# A nanobody against the ribonuclease P protein

We begin with a nanobody modelled on its target, the protein component of ribonuclease P from *Azoarcus* sp.

Target: MTDPAGADERFLGAHRLHKTDEFSSVFAFRRALRGRYFMLHYRPNALTTARLGVVVAKKLAKRANVRNLVKRIARERFRRQRTVLPAHDLIVRLHAPVTEASRAALNQDLLQLFGRLPQT

Starting nanobody: QVQLVETGGGLVQPGGSLRLSCTASGYTISEYGSSWVRQAPGKGLEWLSGISGGSGKTYYVDSVKGRFTISRDNAKNTLYLQMNSLQPDDTAVYFCARMTLDGGTVMFDYWGQGTQVTVSS

Computed backbone of the complex, before any changes:
């Protein structure tokens, strides 16, 4: 049996950025919140839902398993909170090395960042 | 082999200008998005400007808009950053990076070695 809250937390194609131009547009808007490991860039959109993009620079995260971990943590946190986030295009960007960071520390960093988003 | 090589950095006085070049080999530069990103001493990576593949639509952070111009010469397979009105806070290593999209994630997958820009009186 599927929990309705769980169904609302799915990460659908409509909930993600699809083009590099969309990422550049958010970056150019230059509204960002800084965490210990992540930057959260945001731009209000004209949709009914928040959308997520993830940015990882290979220069900062050379191992594929680290890049996959970052993507998974960002998508999971977004999925759990999407329905209460303001309708923004959001980019989670890794800005610091994560070689010694626990999963809990990374997840807490994102939780704090999402909670700091300006409403509306 | 995909390779990006930056040139054009150097020492310049405040108010001065530099033009950075980024020559791509191993792929056609107009088929991908490209960005200029810098790293000041002791700081993280800062995205400055981007140019889309195909159409060449350009994007800038506010702090460089009007001072910096990104452009691309497809015949030379080269990306440029014209930097005017440089200030000491612009001192950094400047990188060009290729942008690819994979499953809702933008990867800066290939980077140049970086070129140093130093703005000092």
């Amino acid at each position: 049996m599927t929990d309705p809250a769980g169904a609302d937390e799915r990460f659908l194609g409509a909930h993600r950025l699809h083009k590099t131009d969309e990422f550049s547009s958010v970056f150019a808007f230059r509204r960002a919140l800084r965490g210990r490991y992540f930057m959260l860039h945001y731009r209000p959109n004209a949709l009914t839902t928040a959308r997520l993009g993830v940015v990882v620079a290979k220069k900062l995260a050379k191992r594929a398993n680290v890049r996959n971990l970052v993507k998974r943590i960002a998508r999971e946190r977004f999925r759990r909170q999407r329905t209460v986030l303001p309708a923004h295009d959001l980019i989670v960007r890794l800005h610091a090395p994560v070689t010694e960071a626990s999963r809990a520390a990374l997840n807490q960093d994102l939780l704090q960042l999402f909670g700091r988003l300006p409403q509306t | 082999q995909v390779q990006l090589v930056e040139t054009g950095g150097g020492l310049v006085q405040p108010g001065g200008s530099l033009r950075l070049s980024c020559t791509a080999s191993g792929y056609t530069i107009s088929e991908y998005g490209s960005s200029w990103v810098r790293q000041a001493p002791g700081k993280g990576l800062e995205w400055l400007s981007g140019i889309s593949g195909g159409s060449g639509k350009t994007y800038y952070v506010d702090s460089v808009k009007g001072r910096f111009t990104i452009s691309r010469d497809n015949a030379k397979n080269t990306l440029y950053l014209q930097m005017n009105s440089l200030q000491p806070d612009d001192t950094a290593v400047y990188f060009c990076a290729r942008m690819t999209l994979d499953g809702g994630t933008v990867m800066f997958d290939y980077w140049g070695q970086g070129t140093q820009v130093t703005v000092s009186s």

Every structure and every effect on binding here comes from a computer model, not from measurement. Numbering runs sequentially along each chain, with no antibody scheme.

Let's see how the nanobody sits. Its CDR3 lies along a target strand, where binder V106 and F108 make backbone hydrogen bonds with target V54, V56 and K58. Binder W47, Y59 and M99 rest against the helical stretch from target T20 to A28. The framework also reaches the target's loops: binder E46 forms a salt bridge with R30, while binder F95 and W111 lean on K59.

## Along the helix and the strand

Our first round, L101→W, is predicted to weaken binding sharply. This CDR3 leucine nestles against target H18, K19 and F23, and with tryptophan the model cannot place the nanobody reliably. The double ring is probably too bulky for the space.

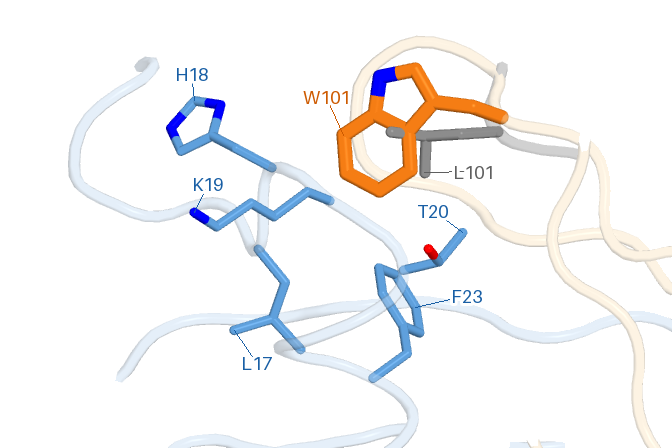
L101→W beside target L17, H18, K19, T20 and F23, with the old side chain gray, the new one orange and target residues blue. In every panel, a dashed line is a polar contact in that particular model; some don't hold up in repeat predictions, and the text doesn't count them.

Next comes V106→P, and predicted binding is far weaker. The valine touches target T20 and F23 while its backbone pairs with V54 and V56. There is no trustworthy structure for the variant, but proline lacks an amide hydrogen and would be expected to disrupt that pairing.

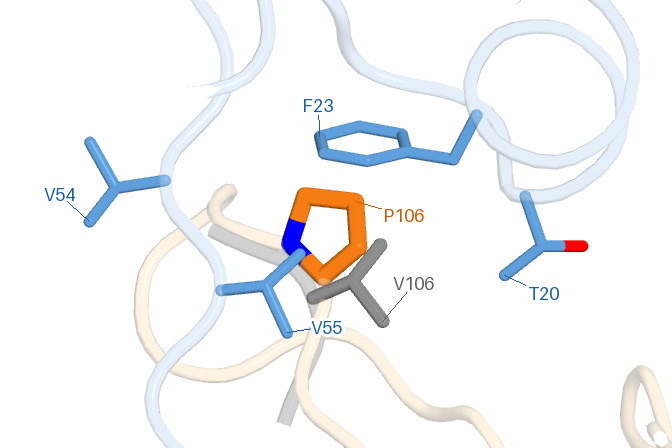
V106→P with target T20, F23, V54 and V55.

Over in CDR2, Y59→I is predicted to weaken binding greatly. Tyrosine lies across D21, S24 and S25 on the target helix, whereas isoleucine leaves the docking uncertain. A short, branched side chain presumably cannot cover the same surface as the ring.

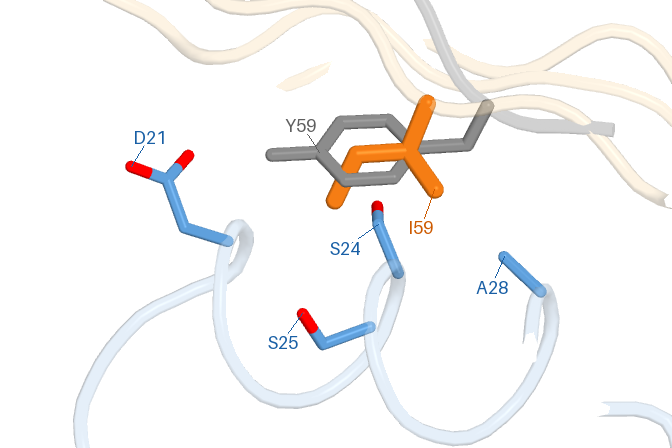
Y59→I with target D21, S24, S25 and A28.

Back in CDR3, M99→Q weakens modelled binding by a wide margin. Methionine rests on target T20; with glutamine, no dependable arrangement emerges. The two are similar in length, which suggests that the polar amide is a poor substitute for a nonpolar contact.

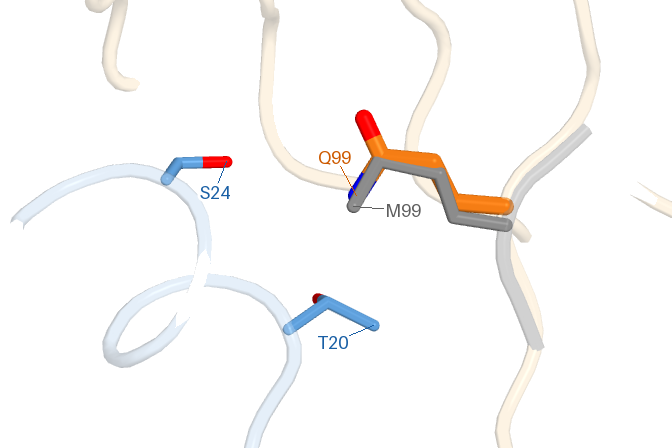
M99→Q near target T20 and S24.

What about V106→E? The prediction is much weaker binding, with no clear placement on the target. Glutamate can still make backbone hydrogen bonds, so the likely trouble is a charge where valine sits against target T20 and the hydrophobic F23. The starting design remains the current lead.

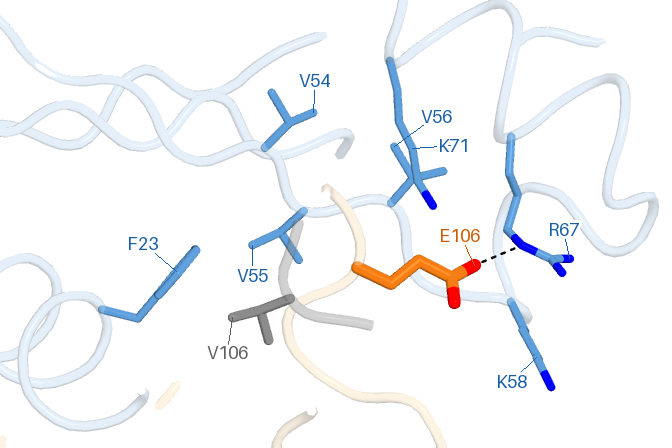
V106→E among target F23, V54, V55, V56, K58, R67 and K71.

The CDR3 edit G103→L is predicted to strengthen binding, and it gives us a new lead. Glycine and leucine both make a backbone hydrogen bond to target R75, so the contacts do not explain the gain.

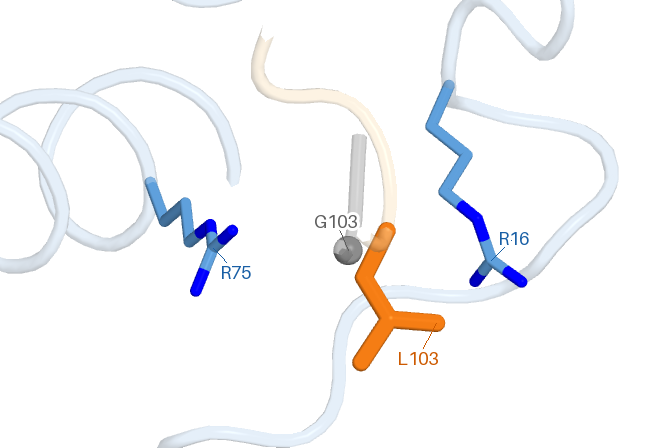
G103→L with target R16 and R75.

Carrying L103 forward, we come to F108→I, which severely weakens predicted binding. In the current lead, phenylalanine covers target V55 and A57, and its backbone pairs with V56 and K58. The isoleucine variant cannot be positioned with confidence. Being hydrophobic is apparently not enough here; the size and flatness of the ring may matter.

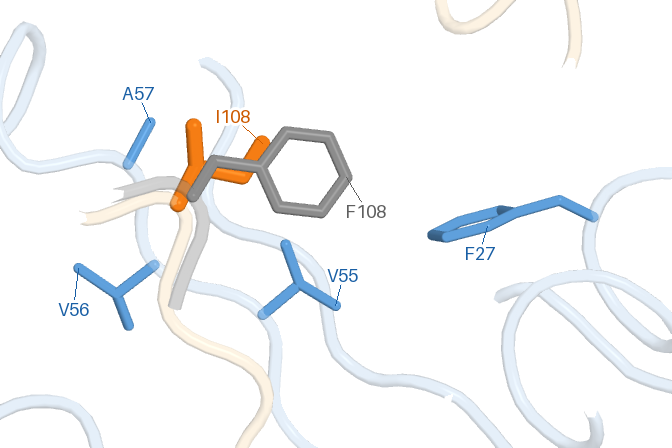
F108→I with target F27, V55, V56 and A57.

## Around target T20 and D21

In CDR2, K57→N strengthens computed binding and joins the current lead. Lysine only grazes target D21, whereas asparagine hydrogen-bonds to it, and binder F108 gains a contact with target F27. You might expect lysine to suit an aspartate, but a short amide in the right place seems more useful than a charge that hardly engages.

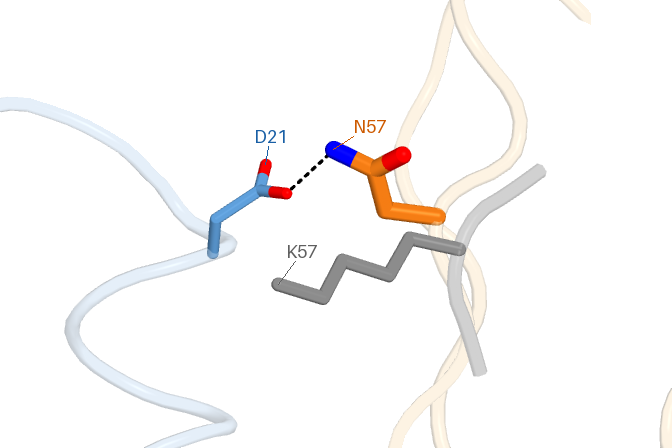
K57→N beside target D21.

The next round, S52→R, also in CDR2, is predicted to weaken binding heavily. Serine scarcely meets target D21. Arginine presses against it and forms a salt bridge, but also brings its positive charge close to target K19, and binder F108 loses its contact with F27. Those costs plausibly outweigh the salt bridge, so it pays to check the neighbors of any charged partner.

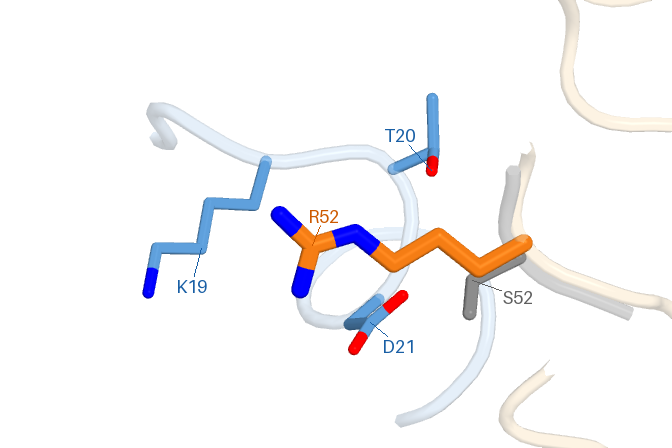
S52→R with target K19, T20 and D21.

Turning to CDR1, G33→A is predicted to strengthen binding. Glycine hardly reaches target T20, while alanine settles against it, its methyl group probably filling a small gap. The current lead now carries A33, N57 and L103.

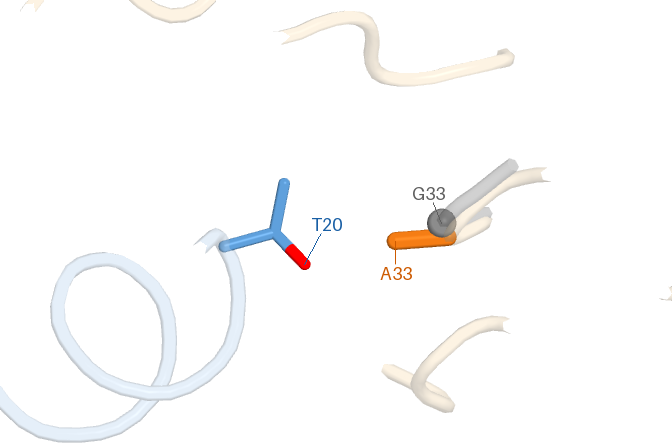
G33→A beside target T20.

With Y59→S, modelled binding becomes much weaker. In the current lead, tyrosine spans target D21, S24 and S25 and also hydrogen-bonds to D21. Serine merely brushes S24, and binder L45 loses its contact with target K59. Taken with the isoleucine result, this suggests that neither a hydroxyl nor a hydrophobic group suffices without the reach of the ring.

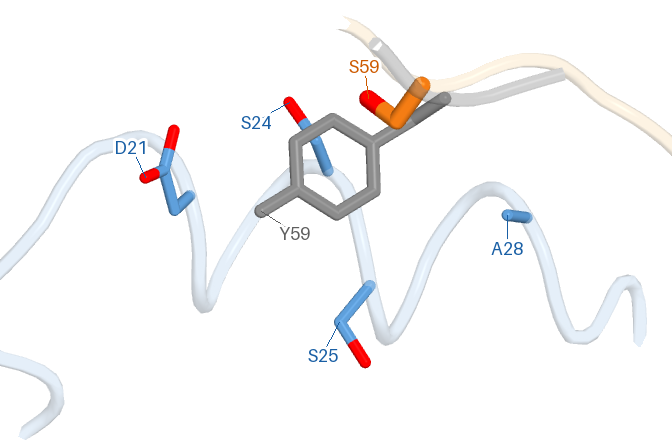
Y59→S with target D21, S24, S25 and A28.

Then we have M99→V, for which the model predicts a large weakening of binding. Methionine's contact with target T20 dwindles to almost nothing. Glutamine has the length and valine has the nonpolar character, but this position appears to need both.

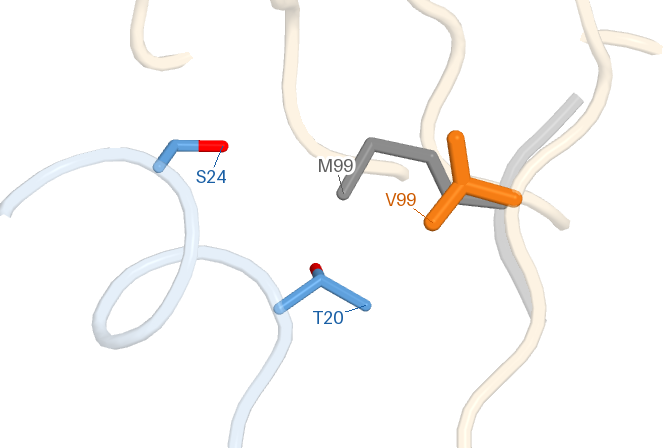
M99→V near target T20 and S24.

## The patch at target V54, K71 and R75, and the T20 contact

In CDR3, T105→P is predicted to weaken binding drastically. Threonine sits against target V54 and K71 and hydrogen-bonds to R75, while proline yields no reliable complex. Its rigid ring may distort the backbone just where CDR3 pairs with the target strand.

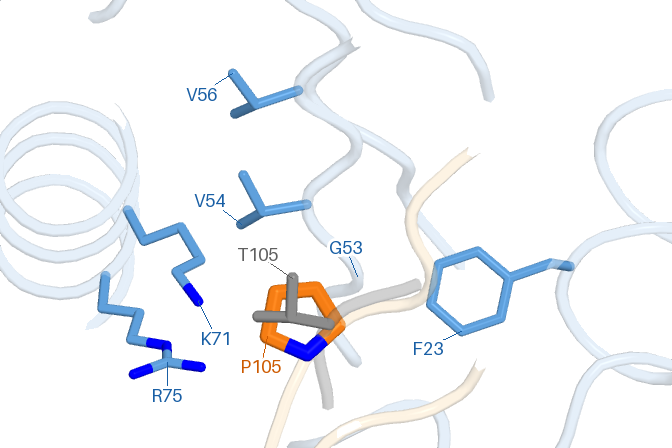
T105→P among target F23, G53, V54, V56, K71 and R75.

At the same position, T105→Y weakens predicted binding, though less severely. Tyrosine keeps the contacts with target V54 and K71, adds V56 and gives up the hydrogen bond to R75. Other contacts along the loop shift too: binder L103 and V106 pick up target R16 and V55, respectively, while binder L101 and M107 lose target H18 and V56. Making room for the ring may leave the whole loop seated less well.

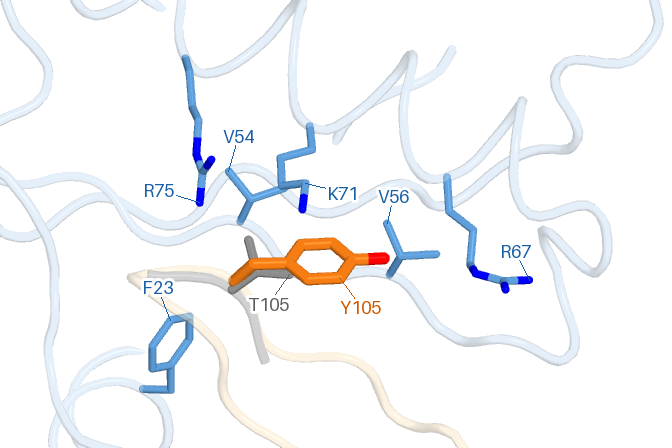
T105→Y among target F23, V54, V56, R67, K71 and R75.

Now take T105→V, which leaves predicted binding essentially unchanged. Valine has nearly the shape of threonine and still touches target V54 and K71, but has no hydroxyl to offer R75. We can infer that this hydrogen bond adds little on balance. The current lead keeps threonine.

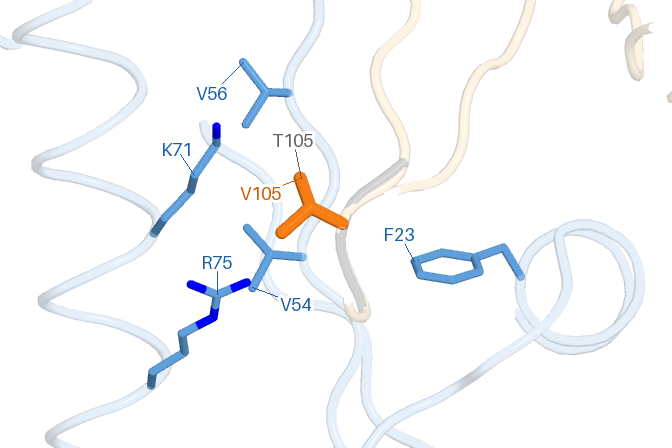
T105→V among target F23, V54, V56, K71 and R75.

In CDR1, A33→S makes no appreciable difference to computed binding, so alanine stays. Serine preserves the contact with target T20 and adds a hydrogen bond to it. Filling the space seems to be what counts, and the new bond may only repay the cost of taking a hydroxyl out of water.

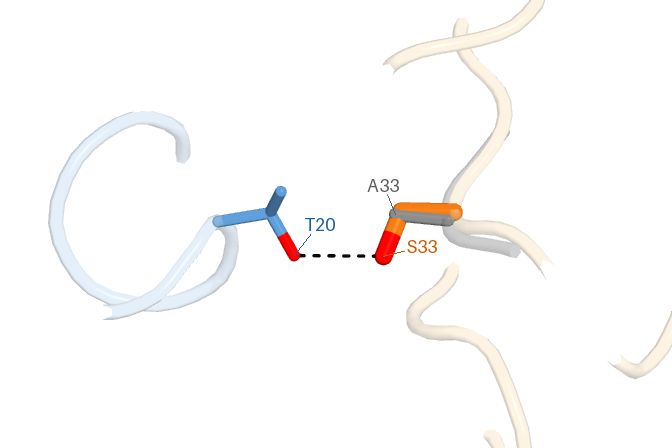
A33→S beside target T20.

Returning to CDR3, T105→A is predicted to weaken binding. Alanine still meets target V54 and K71 but loses the hydrogen bond to R75. Since valine loses that bond without penalty, the likelier cause is that a lone methyl group fills the site less fully than a branched side chain.

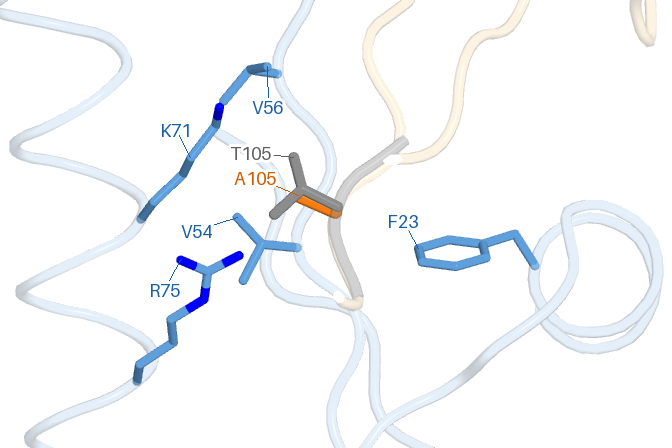
T105→A among target F23, V54, V56, K71 and R75.

## The interface as a whole

The best design in this series carries G33→A, K57→N and G103→L. It is predicted to bind far more strongly than the start, and its interface is modelled with confidence.

Final nanobody: QVQLVETGGGLVQPGGSLRLSCTASGYTISEYASSWVRQAPGKGLEWLSGISGGSGNTYYVDSVKGRFTISRDNAKNTLYLQMNSLQPDDTAVYFCARMTLDLGTVMFDYWGQGTQVTVSS

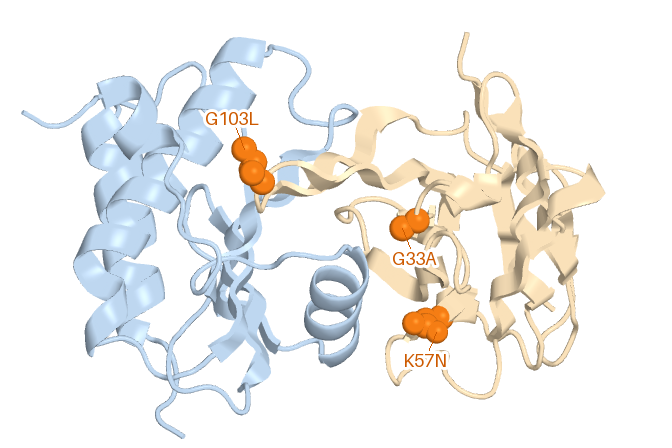
The final complex, with the target pale blue, the binder pale orange and the side chains that differ from the start as orange spheres.

So what does this target want from a binder? Along the target strand, the predictions favor a CDR3 backbone free to pair with it, carrying a compact hydrophobic valine at 106 and an aromatic ring at 108. Binder position 105 does best with a small branched residue, threonine or valine. Leucine suits 101, and is preferred to glycine at 103 for reasons the contacts leave open.

On the helix, the predictions favor meeting target T20 with a long, nonpolar methionine at binder position 99 and a small alanine or serine at 33. Target D21 is best served by neutral hydrogen-bond partners: asparagine at 57, and tyrosine at 59, whose ring also covers target S24 and S25.

The binder residues they argue against are proline at 105 or 106, a negative charge at 106, large rings at 101 or 105, and arginine at 52, close to target K19. Smaller side chains at 59, 99 and 108 also fare badly, as does a polar amide at 99. Across these models, a side chain's fit to its site is a better guide than an extra hydrogen bond or salt bridge alone.